# Tuning an antibody against a putative Zn-dependent protease

The target is a putative Zn-dependent protease from Actinomycetes.

Target sequence: MDTLLLEFERGRMYFEAKDYIGAARVLAEVVEAAPEQTGARLLLARAYYHSAQLRRAEAELRRVLERDPADTYACLLLGRTLQRQNRHREAQPYLRMHAAMTGAPESYGSSGSSGASGSSGASGDAAPA

Starting antibody Fv, with each chain numbered sequentially: VH: QVQLQESGPGLVKPSETLSLTCTVSGFSMSVYYWHWVRQAPGKGLEWLGVIIPNGKTYYNTPFTSRLTISVDTSKNQFSLKLSSVTAADTAVYYCARIRFISGLHWGQGTLVTVSS VL: EIVLTQSPDFQSVTPKEKVTITCRASQSVVKYFHWYQQKPDQSPKLLIKHATTLVSGIPSRFSGSGSGTDFTLTINSLEAEDAATYYCQQYYKVSLTFGQGTKLEIK

The predicted pose of the binder on its target:
């Protein structure tokens, strides 16, 4: 049994228990030991996102997209990570890329132009858990 | 701080069962990997086995028929049983928490002598 | 089973000298590899994690290098307190293995 797999499953266990800080600690070591493992890096980015470590989430997601520019989930989560930082103009290319790849309507472009993420109720943070 | 302390009989007769307990203080056992390692006098370190959070165990191949590792999370303890011992099983026994990159926390070790 | 073979088994050294200990794995362990120090009557202590990373609190005279099958622990400017036995360990598989040890003594 590979030790790397066991450590990834430990990180996932923390994540599923909603201990996102604990998940990030374990998964950061997994990513350090195996930087090519995109699954671990994505889960690490999700743990950072859900624990409000948004700059760290952004950094990991950009590394995913450097390897695979067509990663649909990374595009979505990076776009939302930028929105939570009020960087709506920078978020738009990633949200449009996601919409184009999945056929989903682009719901974020018009709210960014209206100054939206600080508006009451406008920022639906529905990124998958 | 993590502290691990081995306990059990220091003398075991040949053909009997060696039984040790490791008491863990300073945090919960339920999310970590718990190892037994031994060292015969004047010899190197030998990994015996591990118990992981879901209760699954992995044993070093020579010991698979004789070794049992178990955990009692309500007492923050895990245990070693090694059956049918011989003089070759005389060693210092360490309990340990061994982590991926973050390294290893070791108990103090306890000498177990198998008298012939 | 992944066999780790250390060299040398024993070395008598003068303080302030550079010491090199090697460990060779029977198959690649990538960088899933640690170095330990064990002093008489003490538990092992982690020195170098993941082949090359110095553990916090360990003196900077210790360093590790290598990947795959060939790994090296270096002690630059040996101190008297470095007299100990040194072990390599792989954690590429859940079934851990250790090298046979290298004993360093001070002349």
């Amino acid at each position: 049994m590979d030790t790397l797999l066991l450590e990834f499953e430990r990180g996932r266990m923390y994540f599923e228990a909603k201990d996102y800080i604990g998940a990030a600690r374990v998964l950061a070591e997994v990513v350090e030991a195996a930087p090519e493992q995109t699954g671990a890096r994505l889960l690490l980015a999700r743990a950072y996102y859900h624990s409000a470590q948004l700059r760290r989430a952004e950094a990991e997601l950009r590394r995913v997209l450097e390897r695979d520019p067509a990663d649909t989930y990374a595009c979505l989560l990076l776009g939302r990570t930028l929105q939570r930082q009020n960087r709506h103009r920078e978020a738009q290319p990633y949200l449009r890329m996601h919409a184009a790849m999945t056929g989903a309507p682009e719901s974020y472009g018009s709210s960014g132009s209206s100054g939206a993420s600080g508006s009451s109720g406008a920022s639906g943070d529905a990124a998958p858990a | 701080q993590v502290q691990l302390q081995e306990s059990g009989p220091g003398l075991v007769k040949p053909s009997e069962t060696l039984s040790l307990t490791c008491t863990v203080s300073g945090f919960s056992m339920s999310v970590y990997y718990w190892h037994w390692v031994r060292q015969a006098p004047g010899k190197g370190l030998e990994w015996l086995g591990v118990i992981i959070p879901n209760g699954k165990t992995y044993y070093n191949t020579p010991f698979t028929s004789r070794l049992t590792i178990s955990v009692d999370t309500s007492k923050n303890q895990f245990s070693l049983k090694l059956s049918s011992v011989t003089a070759a099983d005389t060693a210092v026994y360490y309990c340990a928490r061994i982590r991926f990159i973050s390294g290893l926390h070791w108990g103090q070790g306890t000498l177990v002598t198998v008298s012939s | 089973e992944i066999v780790l073979t250390q060299s040398p088994d024993f070395q008598s050294v003068t303080p302030k000298e550079k010491v090199t200990i090697t460990c060779r794995a029977s198959q690649s362990v990538v960088k899933y590899f640690h170095w330990y120090q064990q002093k008489p009557d003490q538990s092992p202590k982690l020195l170098i994690k993941h082949a090359t990373t110095l553990v916090s609190g360990i003196p900077s005279r210790f360093s590790g290098s290598g990947s795959g099958t060939d790994f090296t622990l270096t002690i630059n400017s040996l101190e008297a307190e470095d007299a100990a036995t040194y072990y390599c360990q792989q954690y590429y598989k859940v079934s851990l293995t250790f090298g046979q040890g290298t004993k360093l003594e001070i002349k």

All structures here are computed, and every effect reflects a model's assessment of the interface rather than a measurement.

## The first heavy-chain loop

Heavy-chain Tyr32 only grazes the target's Arg10 and Tyr14. Might the Y32Q variant be expected to bind more poorly? No, it is predicted to bind better. Gln32 hydrogen-bonds to Tyr14, and heavy-chain Val31 now rests against Arg10. A slimmer, more flexible side chain may fit here more easily than a ring. This variant becomes the template, the best design so far, on which later variants are built and judged.

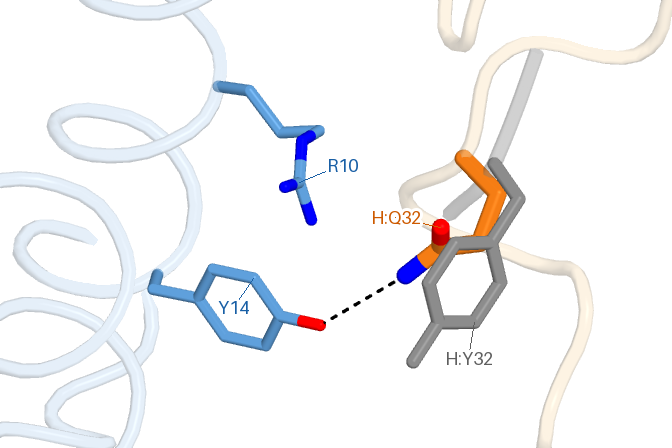
Heavy-chain Y32Q, with the old side chain in gray, the new one in orange, and target Arg10 and Tyr14 in blue. Each close-up shows one of several predicted models, with close polar atoms joined by dashes; only those that persist from model to model count as bonds in the text.

How does heavy-chain Q32M, which removes the amide bonded to target Tyr14, alter recognition? Predicted recognition is about the same, and the template keeps Gln32. Methionine merely brushes target Arg10, which suggests that the earlier gain owes more to losing the ring than to making the hydrogen bond.

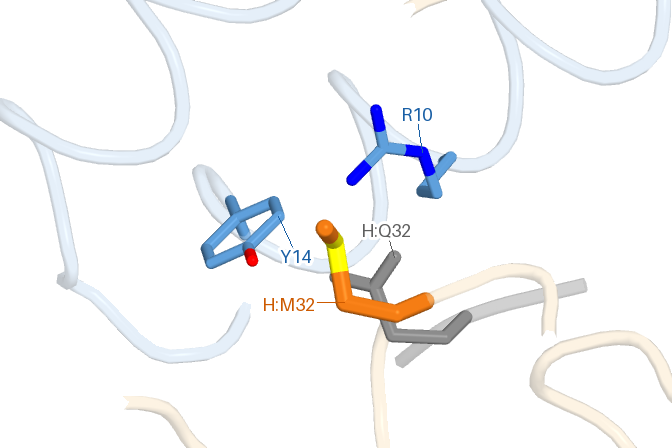
Heavy-chain Q32M beside target Arg10 and Tyr14.

## The third heavy-chain loop

Heavy-chain Phe100 nestles among the target's helical residues Thr3, Leu4, Glu7, Glu29, Val30 and Ala33. Should we expect F100Y to leave binding intact, or change it? The prediction is a change for the worse. Tyr100 keeps only Thr3 and Glu7, and heavy-chain Ile101 loses target Glu32. The added hydroxyl is probably hard to accommodate in this partly nonpolar site.

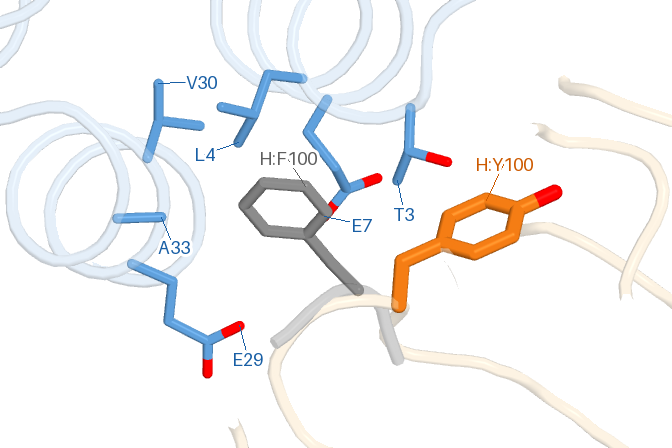
Heavy-chain F100Y among target Thr3, Leu4, Glu7, Glu29, Val30 and Ala33.

Does heavy-chain F100M, which swaps that same ring for a flexible chain, damage binding? It does: modelled binding suffers. Met100 touches only target Glu7, although heavy-chain Tyr33 picks up Glu7 and light-chain Tyr32 reaches target Ala33. The site seems to need phenylalanine's shape as well as its hydrophobicity.

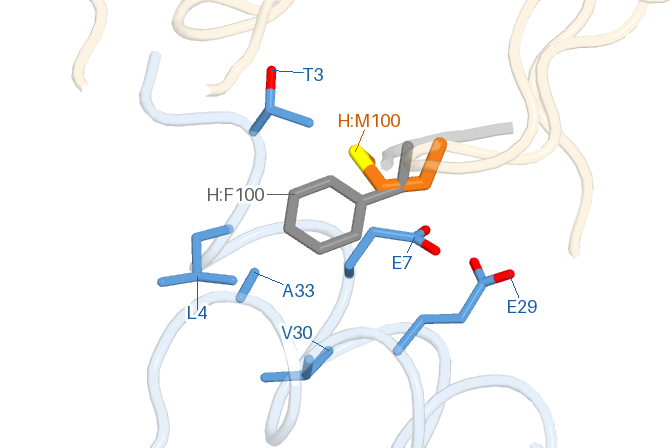
Heavy-chain F100M with target Thr3, Leu4, Glu7, Glu29, Val30 and Ala33.

Heavy-chain Ile98 makes only glancing contact with target Thr3. Might I98T bind more poorly? Yes, poorer binding is expected. Thr98 has no stable target contact and the antibody shifts. Heavy-chain Ile101 gains target Glu7, but the first heavy-chain loop loses its hydrogen bonds to Tyr14 and the Leu6 backbone. Isoleucine may brace the loops in a way that smaller, polar threonine cannot.

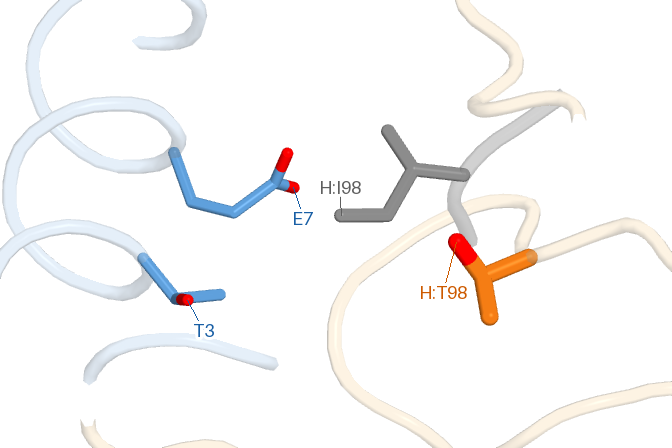
Heavy-chain I98T near target Thr3 and Glu7.

## The aromatic residues of both chains

Heavy-chain Tyr33 lies against target Leu6 and Arg10 and hydrogen-bonds to the Leu6 backbone. How does Y33F alter recognition? It is essentially unchanged in the prediction, so Tyr33 stays. Phe33 lacks the bond but keeps both neighbours and adds Glu7, while other heavy-chain contacts reshuffle. The ring appears to matter more than its hydroxyl.

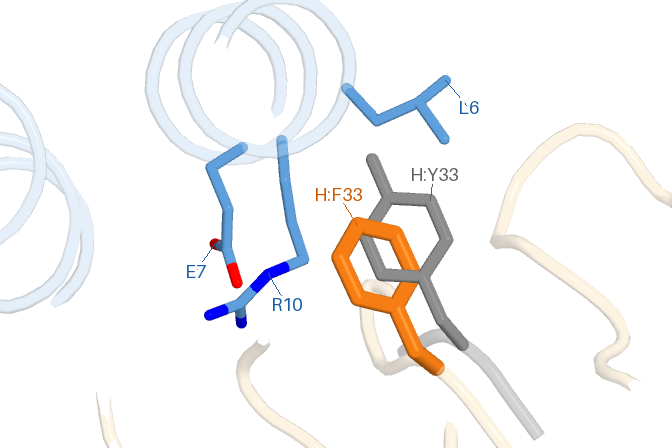
Heavy-chain Y33F against target Leu6, Glu7 and Arg10.

Light-chain Tyr32 touches target Leu4, part of the patch around heavy-chain Phe100. Should heavy-chain F100T/light-chain Y32M leave binding intact, or change it? Computed binding changes for the worse. Thr100 reaches only target Glu29, Met32 meets Thr3 and Leu4, and heavy-chain Ile101 trades Glu32 and Ala33 for Glu7. Threonine is probably too small to stand in for the ring, though either replacement could contribute.

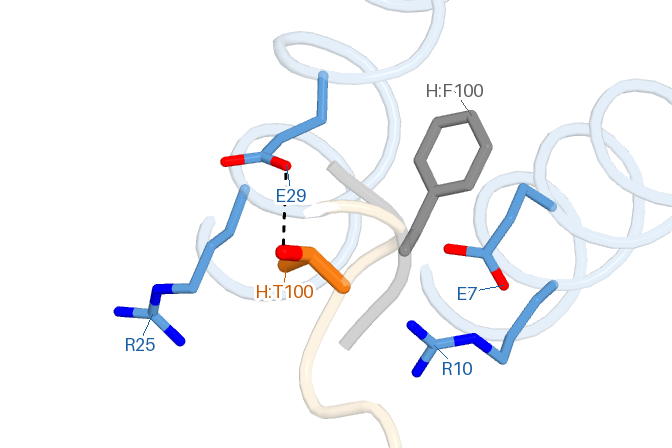
Heavy-chain F100T with target Glu7, Arg10, Arg25 and Glu29, the old binder laid onto the new pose.

Light-chain Tyr92 shares a backbone-to-backbone hydrogen bond with target Thr3. Does Y92N damage binding? It doesn't: predicted binding holds steady, and the template stays as it is. Asn92 makes the same bond, which needs no particular side chain and probably explains the tolerance.

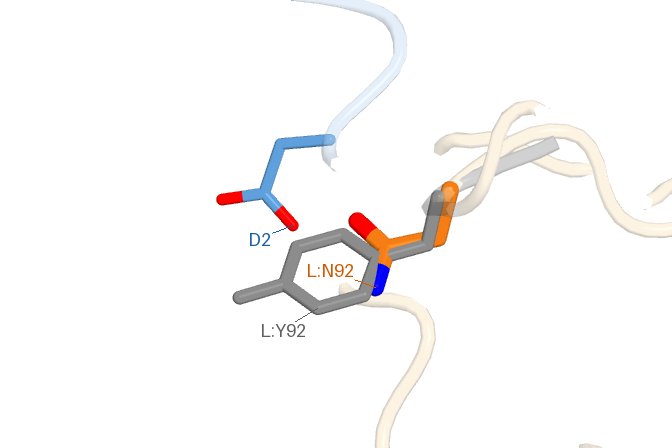
Light-chain Y92N beside target Asp2.

Might heavy-chain F100D/light-chain Y32I, which again replaces the two rings touching target Leu4, bind more poorly? Yes, far poorer binding is expected. The complex cannot be modelled reliably, so there are no new contacts to interpret. Aspartate would plausibly be repelled by target Glu7 and Glu29, but its effect cannot be separated from the isoleucine's.

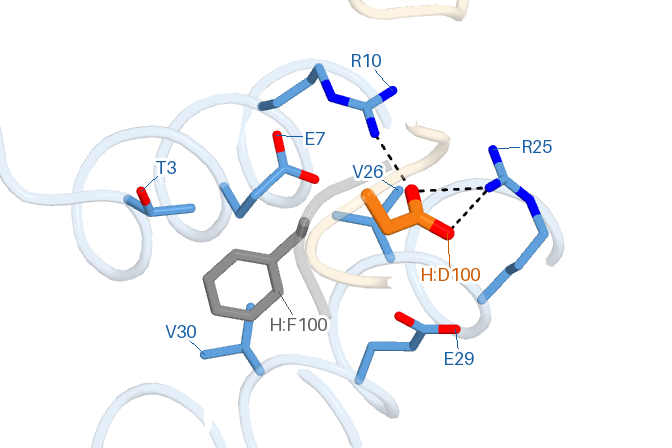
Heavy-chain F100D with target residues including Thr3, Glu7, Glu29 and Val30.

Light-chain Tyr91 hydrogen-bonds to target Thr3 through its backbone. How does Y91D alter recognition? Predicted recognition worsens sharply, and no dependable binding arrangement emerges. The backbone bond alone does not explain this. The ring may support the surrounding loops, or a negative charge may be unwelcome near this acidic surface.

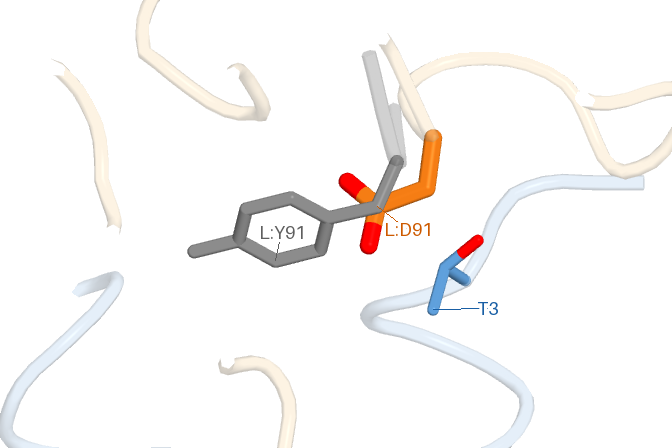
Light-chain Y91D near target Thr3, with the variant laid onto the template's pose.

Heavy-chain Tyr33 covers target Leu6 and Arg10, while Phe100 fills the patch around Leu4 and Val30. Should heavy-chain Y33Q/F100N preserve binding, or change it? It is predicted to change greatly for the worse, leaving the antibody's placement uncertain. Two polar amides probably cannot supply the packing surface of two rings, though each one's share of the loss is unknown.

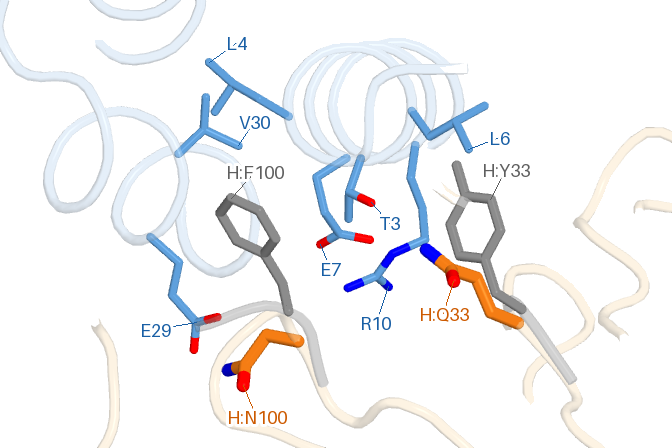
Heavy-chain Y33Q/F100N laid onto the template's pose, with target residues including Leu4, Leu6, Arg10 and Val30.

Does heavy-chain Y33E, which replaces only the ring over target Leu6 and Arg10, damage binding? It does: predicted binding suffers badly, with no trustworthy pose to inspect. Since phenylalanine is tolerated here, likely causes are the missing ring and a new negative charge near target Glu7.

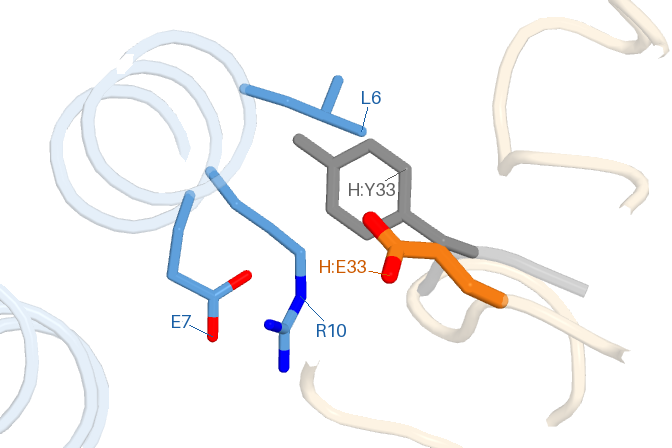
Heavy-chain Y33E with target Leu6, Glu7 and Arg10.

## In and around the central rings

Heavy-chain Ser102 just skims target Glu29. Might S102G bind more poorly? No, similar binding is predicted, and the template is retained. Gly102 grazes target Thr3. Heavy-chain Ile101 gains Leu4 and Glu7, while heavy-chain Phe100 loses Thr3 and Leu4 and heavy-chain Gln32 loses its bond to Tyr14. These shifts may roughly cancel.

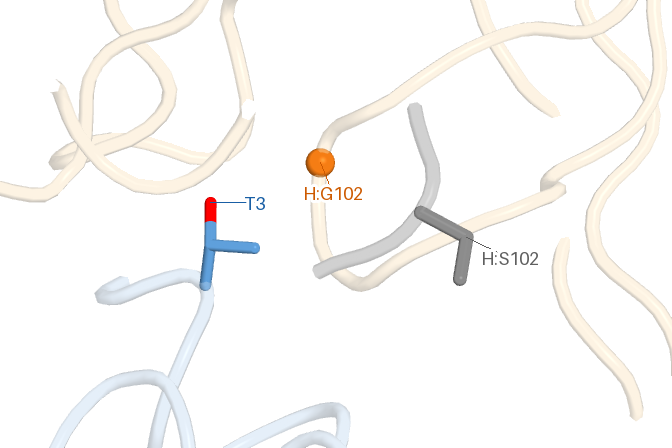
Heavy-chain S102G near target Thr3, with the old binder laid onto the new pose.

Heavy-chain Val31 rests on target Arg10 and Tyr14, and heavy-chain Ile98 scarcely reaches Thr3. How does V31Y/I98L alter recognition? Predicted recognition improves greatly, and this variant becomes the template.

Tyr31 lies against target Met13 and Tyr14 and bonds to Arg10 through its own backbone. Heavy-chain Gln32 also bonds to Arg10, and heavy-chain Ile52 meets target Leu6. Leu98 still hardly touches Thr3. The larger ring covering more of the helix is a plausible explanation, but neither replacement is tested alone.

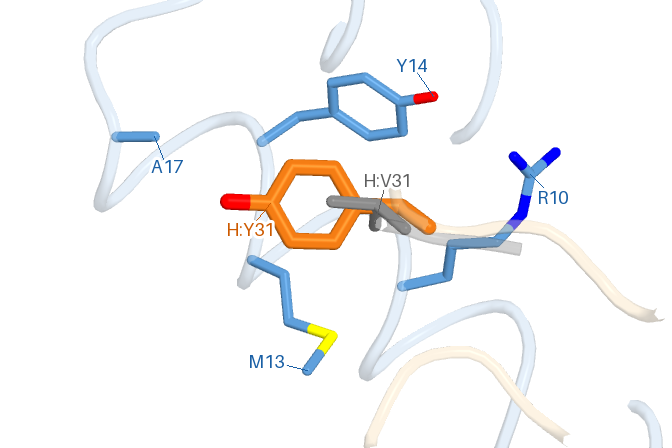
Heavy-chain V31Y beside target Arg10, Met13, Tyr14 and Ala17.

Heavy-chain Arg99 lightly touches target Glu29, at the edge of the patch that heavy-chain Phe100 occupies. Should R99G/F100I leave binding intact, or change it? Modelled binding becomes much worse. Gly99 makes no lasting contact, and Ile100 retains only target Thr3 and Glu7. A branched side chain may fill the site poorly, and glycine may also loosen the loop.

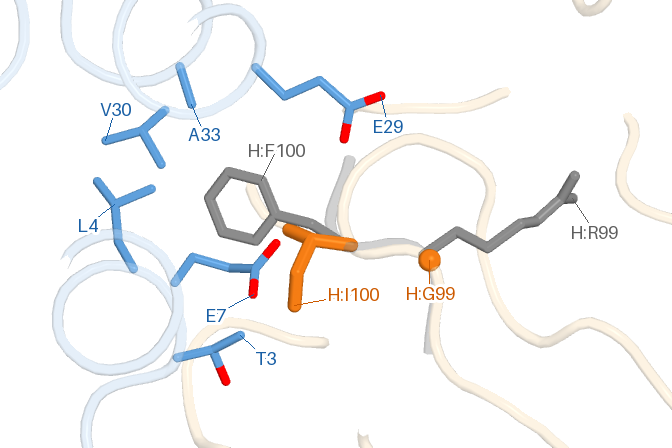
Heavy-chain R99G/F100I with target Thr3, Leu4, Glu7, Glu29, Val30 and Ala33.

Heavy-chain Tyr33 now hydrogen-bonds to target Glu7 as well as engaging Leu6 and Arg10, and light-chain Tyr32 sits against Leu4 and Ala33. Does heavy-chain Y33Q/light-chain Y32H damage binding? It does, according to the prediction. Gln33 keeps Leu6 and a bond to Glu7 but loses Arg10 and the bonds to the target backbone, while His32 only brushes Leu4 and Ala33. Thinner packing at either position could be responsible.

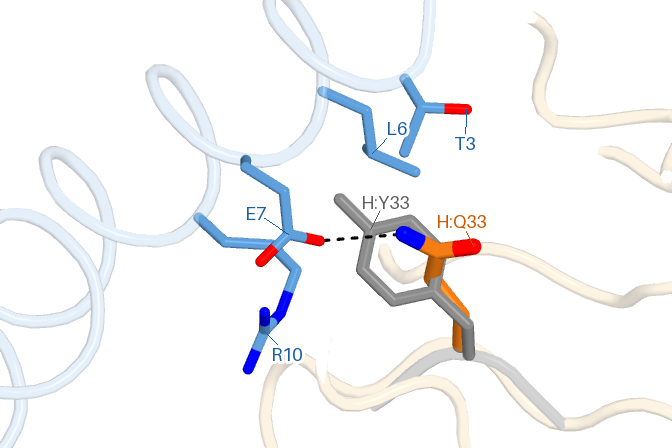
Heavy-chain Y33Q near target Thr3, Leu6, Glu7 and Arg10.

Heavy-chain Ile101 leans on target Glu29 and Glu32, with heavy-chain Ser102 just in reach of Glu29. Might I101R/S102K bind more poorly? No, better binding is predicted, and both replacements join the template. Arg101 keeps both glutamates, adds target Ala33 and forms a salt bridge with Glu29, which Lys102 only grazes. Positive charge likely suits this acidic patch, although the gain belongs to the pair.

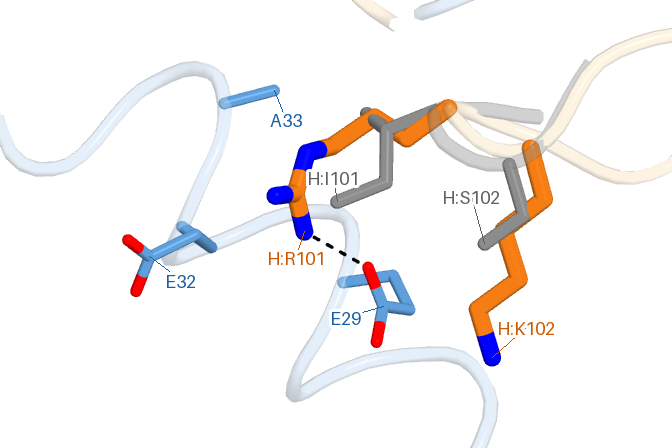
Heavy-chain I101R/S102K facing target Glu29, Glu32 and Ala33.

## The whole interface

The best design carries heavy-chain V31Y/Y32Q/I98L/I101R/S102K with an unchanged light chain. Its interface is confidently modelled, and it is predicted to bind far better than the start.

Final sequence: VH: QVQLQESGPGLVKPSETLSLTCTVSGFSMSYQYWHWVRQAPGKGLEWLGVIIPNGKTYYNTPFTSRLTISVDTSKNQFSLKLSSVTAADTAVYYCARLRFRKGLHWGQGTLVTVSS VL: EIVLTQSPDFQSVTPKEKVTITCRASQSVVKYFHWYQQKPDQSPKLLIKHATTLVSGIPSRFSGSGSGTDFTLTINSLEAEDAATYYCQQYYKVSLTFGQGTKLEIK

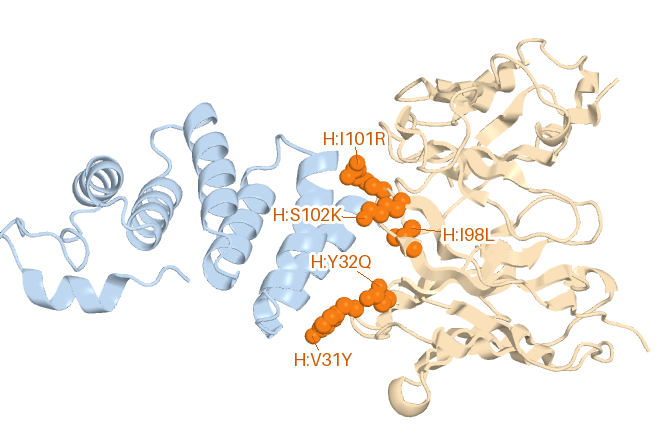
The final complex, with the target in pale blue, the binder in pale orange, and side chains that differ from the start as orange spheres.

At the centre, the predictions favor two heavy-chain rings. Position 100 prefers phenylalanine, spanning the target from Thr3 and Leu4 across to Glu29 and Ala33, and even tyrosine or methionine falls short. Position 33 accepts tyrosine or phenylalanine over target Leu6 and Arg10.

Around them, the favored heavy chain has glutamine or methionine at 32, and tyrosine at 31, facing target Met13 and Tyr14, together with nonpolar leucine at 98. A positively charged pair at 101 and 102 suits target Glu29 and Glu32.

Light-chain residues 91 to 94 hold the start of the target chain largely through backbone hydrogen bonds, helped by a salt bridge from light-chain Lys93 to target Asp2. Light-chain position 92 tolerates asparagine, but tyrosine is the safer choice at 91 and at 32, though the latter is only ever replaced in combination.

The predictions argue against threonine at heavy-chain 98, against trading the central rings for small or polar side chains, and especially against acidic residues in place of rings facing this already acidic surface.